The target was a bacterial nucleotidyltransferase family protein.

Target sequence: MNLVTAVQALVDAGVDFVIIGGWSAILHGSSFNTNDLDLCFSRRTENLRRLARALAAFHPRLRDLPEDVPFVWDEVTLRNGTIFTLSTDCGAIDLLAEVSGLGGFEEVKASSILVRAFDRDVWTLDLPNLIRAKRAAGREKDLRVLPELEGLLEAEQEE

Starting binder sequence: WAEVLKNPEYRAILIGFLDKLRIVYKEFEDGGSREISEEELEEIYREFLEYVEENVPNADEDLIELLEYVYEHYRRKVRER

The two are predicted to dock like this:
Amino acid sequence: MNLVTAVQALVDAGVDFVIIGGWSAILHGSSFNTNDLDLCFSRRTENLRRLARALAAFHPRLRDLPEDVPFVWDEVTLRNGTIFTLSTDCGAIDLLAEVSGLGGFEEVKASSILVRAFDRDVWTLDLPNLIRAKRAAGREKDLRVLPELEGLLEAEQEE
Amino acid sequence: WAEVLKNPEYRAILIGFLDKLRIVYKEFEDGGSREISEEELEEIYREFLEYVEENVPNADEDLIELLEYVYEHYRRKVRER
């Protein structure tokens, strides 16, 4: 299974999420390469239930938790944390309740656009706010992609 | 550790602790410009144990051992970098 399968499952389950990070850059035309899927998710109770159910079939586990410590994947787990770095049958998925430079899910969703990808309609950050988030994160990998993203933004504005 | 984690309150406590550690660890794993120190991890751990003592009366010693085990796991990862 692959990460596209996970995105499709989340959409089909009605999960409220926004694709952020490297995959958002790819959706805007970046040649950036990443192995992780980064998602911002809503903390509303019904959304946590849907998210827990949607990913359960992919056997999520925290990548950093020692293997001999049991991990329970459910709504309670999601309610008690804001960052989940998951290993799943579809690959690595990182769930974030907040995005540096942008805020929580409502702010992120207001800064996003609906695009057709992966045979589904998916939300992803608009390009200006993707750039803002990368600049706020400030990591070397984030700063390295900024010139390409800024070029893509300039091209869009000339249209 | 399975027996300790049958208690949903203890599971919530573990997840809350991991959440604090994951904030630091994610920046470390992503290779950012931020330096991650053993001192930062130790401060998080001490503050969290204080929280548990204040808010989880009669906490099972196995829960405390589990929190320490997880802390040491993260500390070793920081040192090995």

Every structure and binding outcome here was computed, and none was checked by experiment.

## Variant 1

Predicted binding under D30N and V70Q was impaired. Binder Asp30 had formed a salt bridge with target Arg139, and neutral asparagine could only rest against it. The binder's new Gln70 hydrogen-bonded to the backbone of target Asp64, but that apparently did not make up for the missing charge.

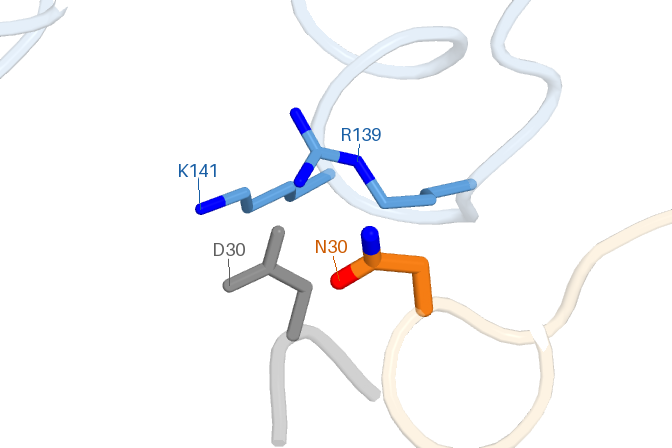
D30N beside target Arg139 and Lys141, with the old side chain gray, the new one orange and target residues blue. Here and below, any dashes link polar atoms that lie close in one sampled model; the description keeps to bonds found in a majority of the models.

## Variant 2

Compared with the running best, still the starting design, the binder carrying R22M and L66A showed a large loss of predicted affinity. Methionine leaned on target Leu62 as arginine had. Alanine, however, lost leucine's hold on target Val69, so a missing hydrophobic contact was a plausible cause.

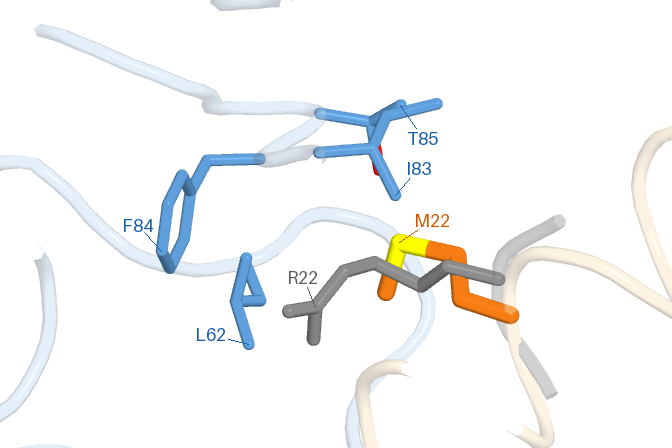
R22M with target Leu62, Ile83, Phe84 and Thr85.

## Variant 3

Were the binder to take on L5R and Y69A, the models indicated, binding would hardly change. Arginine kept leucine's contact with target Pro70. Alanine gave up tyrosine's packing against target Pro66, Asp68 and Val69, and its hydrogen bond to Asp68. New contacts elsewhere, including binder Trp1 against target Asp68, may have compensated.

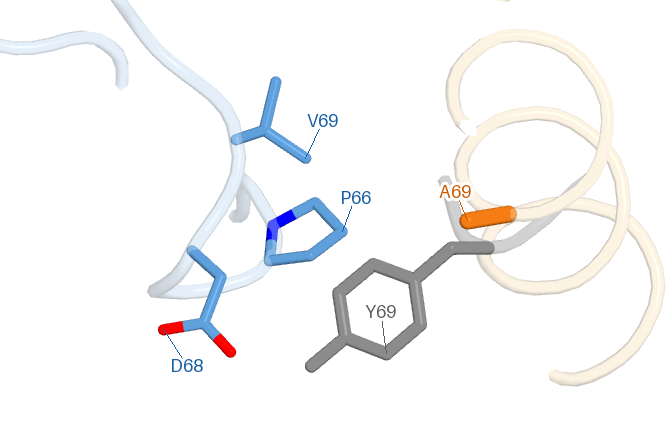
Y69A with target Pro66, Asp68 and Val69.

## Variant 4

With Y25H and L66P swapped in, the binder ended up far weaker in the prediction. Binder Tyr25 had rested on target Asp64 and binder Leu66 on target Val69, but now the complex could not be modelled reliably. Proline lacks the backbone hydrogen that a helix needs, so it may have disrupted the binder's fourth helix.

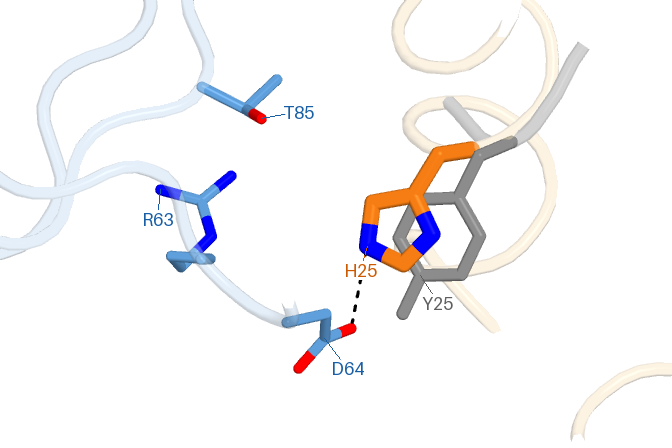
Y25H with target Arg63, Asp64 and Thr85.

## Variant 5

Computed binding under D19E and I23M was reduced. Glutamate reproduced aspartate's hydrogen bonds to target Thr82 and to the backbone of Thr82 and Ile83. Methionine only grazed target Ile83, where isoleucine had packed, and binder Arg22 left target Leu62. Perhaps the longer side chains fitted less snugly, though neither swap was tested alone.

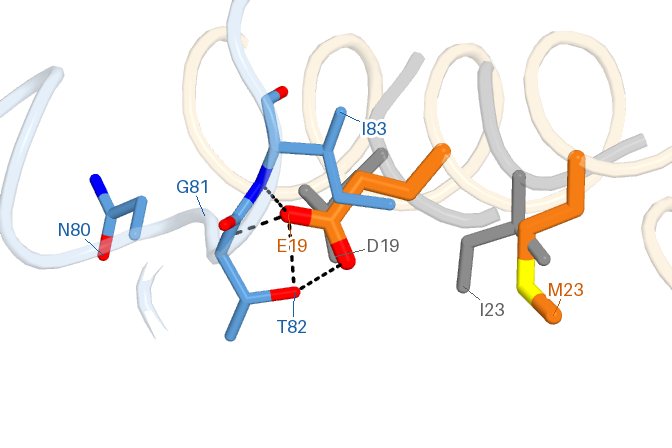
D19E and I23M with target Asn80, Gly81, Thr82 and Ile83.

## Variant 6

Relative to the running best, the binder carrying L66Q and Y74R showed a steep drop in predicted affinity. The original leucine and tyrosine had lain against target Val69 and Asp64, respectively. Arginine might seem a natural partner for aspartate, but no dependable binding arrangement emerged, leaving no contacts to explain the result.

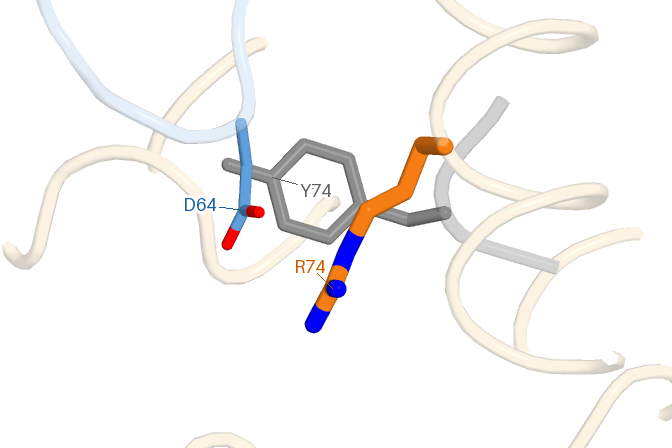
Y74R beside target Asp64.

## Variant 7

Had the binder adopted R11W and E29Y, its predicted binding would have stayed about the same. Binder Arg11 had touched target Val72, while the broad tryptophan ring covered Pro70, Phe71 and Val72 and hydrogen-bonded to Thr77. Tyrosine removed a negative charge near target Asp64 but found no lasting partner. These attractive-looking changes brought no net benefit, and the contacts did not reveal why.

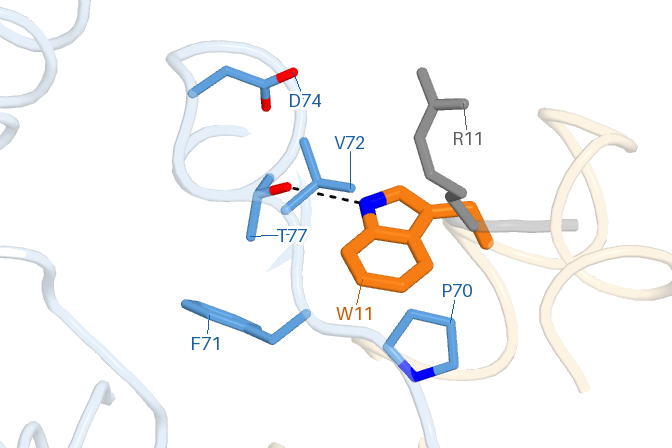
R11W with target Pro70, Phe71, Val72, Asp74 and Thr77.

## Variant 8

Swapping in R22L and D30N left a weaker binder in the models. Leucine preserved arginine's contact with target Leu62, while asparagine again forfeited the salt bridge to target Arg139. Both variants containing D30N had lost ground, which suggested that the negative charge mattered.

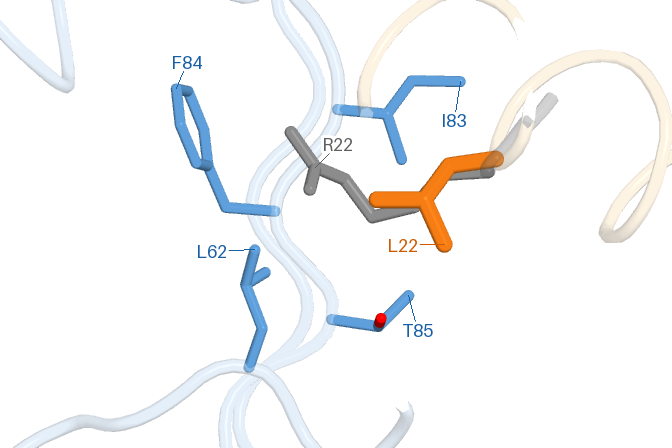
R22L with target Leu62, Ile83, Phe84 and Thr85.

## Variant 9

Predicted binding under P8K and G16R was improved. Binder position 8, in a loop, had no steady target contact before or after. At position 16, glycine had scarcely reached target Asn80, whereas arginine lay against it and made a hydrogen bond. Binder Arg11 also picked up target Val76 and Thr77. Better coverage of this short target helix probably helped, and both swaps were carried forward in the new running best.

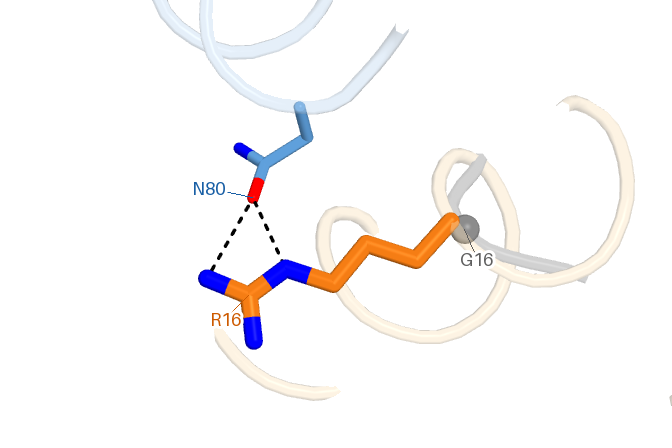
G16R beside target Asn80.

## Variant 10

Against that running best, the binder carrying A12P and K77M showed a gain in predicted affinity. Proline only brushed target Val76 and Asn80, much as alanine had brushed Asn80. Binder Lys77, originally salt-bridged to target Asp64, had by now nearly lost touch with it, and methionine restored packing there. These small contact changes did not fully explain the gain. Both swaps joined the running best.

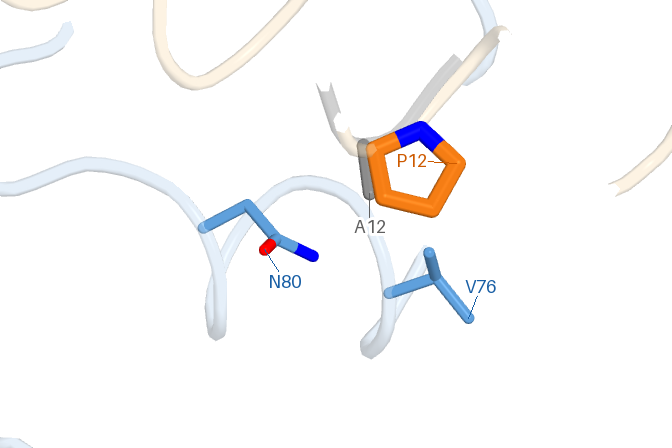
A12P with target Val76 and Asn80.

## Variant 11

Were the binder to take on R22L and K26R, the computed result would be better binding. Leucine kept the contact with target Leu62 but surrendered arginine's hydrogen bonds to target Thr85 and the Ile83 backbone. At binder position 26, lysine had paired with target Asp94 and touched Ile83. Arginine retained both and, with its broader charged tip, added a salt bridge to Asp38 and packing against Leu96. Binder Asp30 also gained a salt bridge to target Lys141.

The wider charge network may have helped, and both swaps entered the running best. R22L had earlier been part of a setback, a reminder that a pair's outcome cannot be assigned to each member.

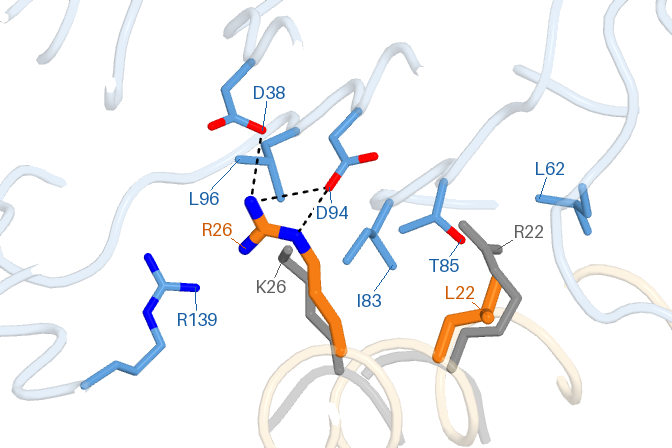
K26R and R22L with target Asp38, Leu62, Ile83, Thr85, Asp94, Leu96 and Arg139.

## Variant 12

With L5A and P12D swapped in, the binder came out weaker in the prediction. Alanine still met target Pro70, though with less surface to offer, and aspartate gained a hydrogen bond to target Asn80. Meanwhile, binder Trp1 lost target Val69 and binder Arg11 lost its hydrogen bond to target Thr77. Those shifts may have outweighed the new bond.

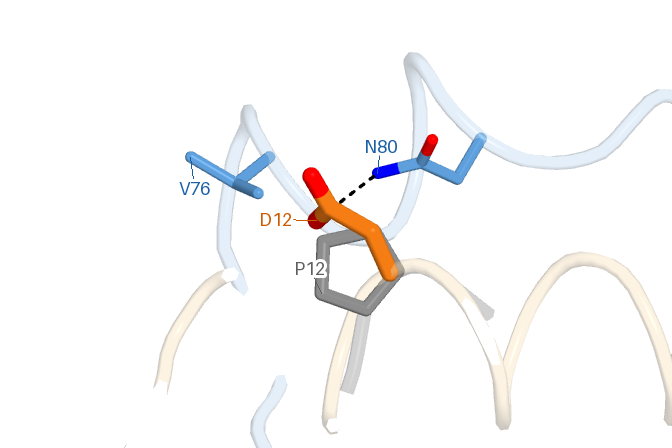
P12D with target Val76 and Asn80.

## Variant 13

Modelled binding under L18F and Y25L was severely impaired. Both positions kept their target partners, Leu65 and Asp64 respectively. However, binder Leu22 moved from target Leu62 to Ile83 and Thr85, and binder Arg26 lost target Asp38 and Leu96. The altered bulk may have changed how the binder's second helix sat on the target.

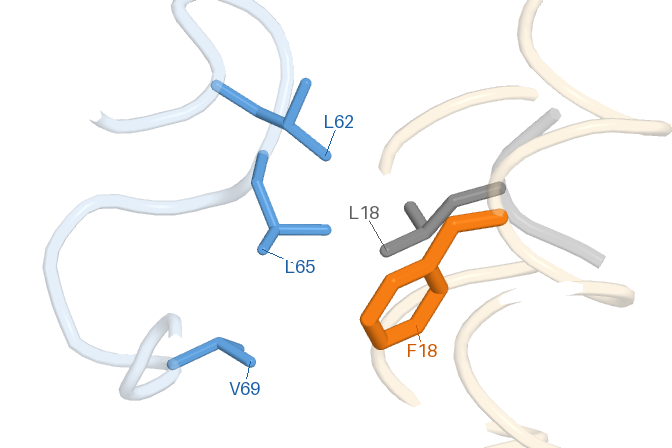
L18F with target Leu62, Leu65 and Val69.

## Variant 14

Compared with the running best, the binder carrying R26M and H73W showed a loss of predicted affinity. Methionine packed against target Ile83 and Thr85 but could not replace the salt bridges to Asp38 and Asp94. Tryptophan spread over target Asp64, Leu65 and Pro66, losing histidine's hydrogen bond to the Asp64 backbone. Nonpolar packing seemed a poor substitute for these polar interactions.

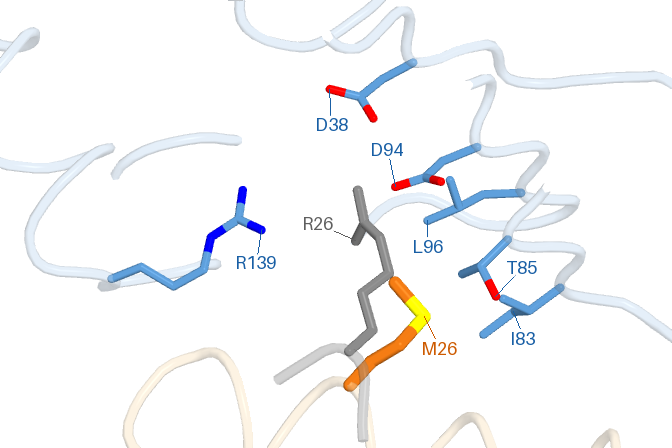
R26M with target Asp38, Ile83, Thr85, Asp94, Leu96 and Arg139.

## Variant 15

Had the binder taken on L22I and R26K, essentially no change in binding would have been expected. Isoleucine held target Leu62 and added Ile83. Lysine lost target Asp38 and Leu96 but kept the salt bridge to Asp94. Either one salt bridge sufficed or the extra packing compensated. The running best kept Leu22 and Arg26.

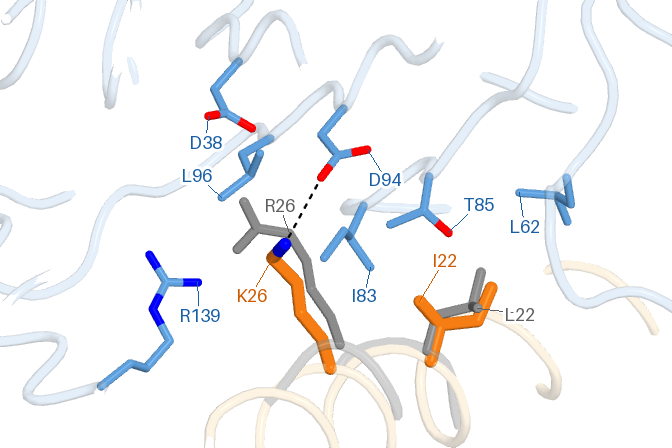
R26K and L22I with target Asp38, Leu62, Ile83, Thr85, Asp94, Leu96 and Arg139.

## Variant 16

Swapping in R26D and L66K gave a much weaker binder in the models. Aspartate removed both of arginine's salt bridges and put a negative charge near target Asp94. Lysine failed to maintain leucine's contact with target Val69. Charge repulsion and lost hydrophobic packing could each have contributed.

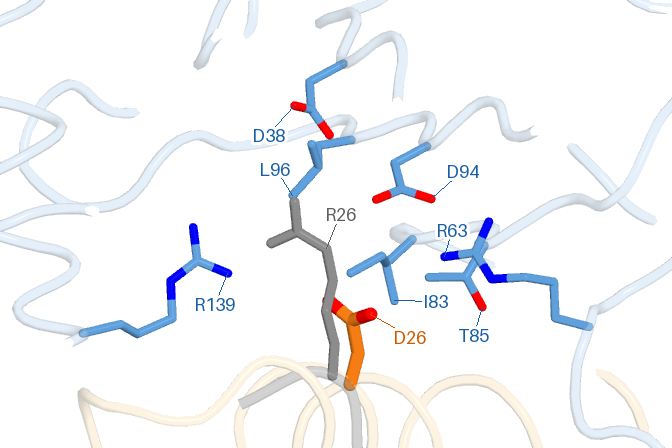
R26D with target Asp38, Arg63, Ile83, Thr85, Asp94, Leu96 and Arg139.

## Variant 17

Predicted binding under R11I and L66H was sharply reduced. In the running best, binder Arg11 lay against target Val72 and Val76, formed a salt bridge with Asp74 and hydrogen-bonded to Thr77. The shorter, nonpolar isoleucine kept none of this, and histidine lost target Val69. Every variant replacing binder Leu66 had fared far worse, which implicated that residue, although a second swap always accompanied it.

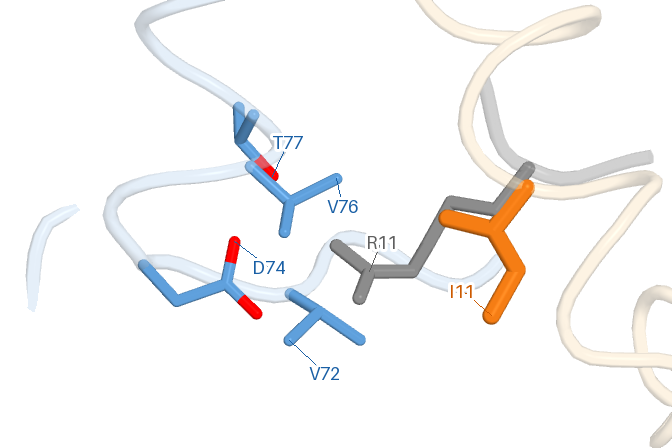
R11I with target Val72, Asp74, Val76 and Thr77.

## The overall best and its lessons

The best design was variant 11, carrying P8K, A12P, G16R, R22L, K26R and K77M. Its predicted binding was far better than the starting design's, and its interface was modelled with confidence.

Final binder sequence: WAEVLKNKEYRPILIRFLDKLLIVYREFEDGGSREISEEELEEIYREFLEYVEENVPNADEDLIELLEYVYEHYRRMVRER

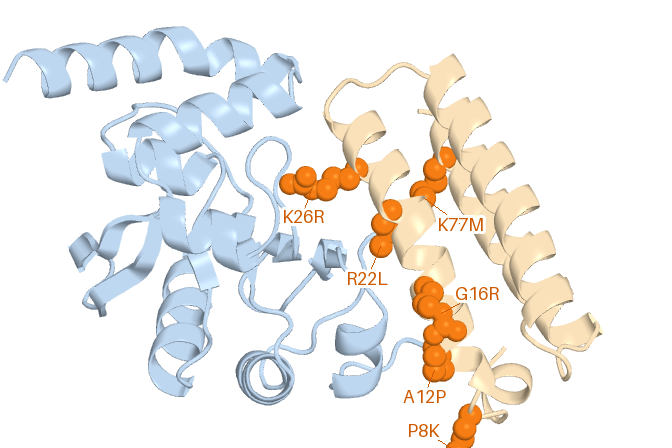
The final complex, with the target pale blue, the binder pale orange and side chains that differ from the start as orange spheres.

The predictions favored a binder whose second and fourth helices combined well-fitted hydrophobic packing with matched charges. On the hydrophobic side, they favored binder Leu66 against target Val69, Leu18 against target Leu65, and leucine or isoleucine at binder position 22 against target Leu62. Around target Asp64, the preferred binder residues were Tyr25, His73, Tyr74 and Met77.

On the polar side, they favored arginine or lysine at binder position 26, facing target Asp94, and Asp30 facing target Arg139 and Lys141. Binder Asp19 gripped the target backbone at Thr82 and Ile83, Arg16 reached target Asn80, and position 11 suited a large side chain able to hydrogen-bond, either arginine or tryptophan.

Because swaps came in pairs, these preferences remained inferences. The predictions argued against replacing binder Leu66, removing or reversing the charge at position 26, neutralizing Asp30, and reshaping positions 18 and 25 together. Extra contacts alone were no guarantee of better predicted binding.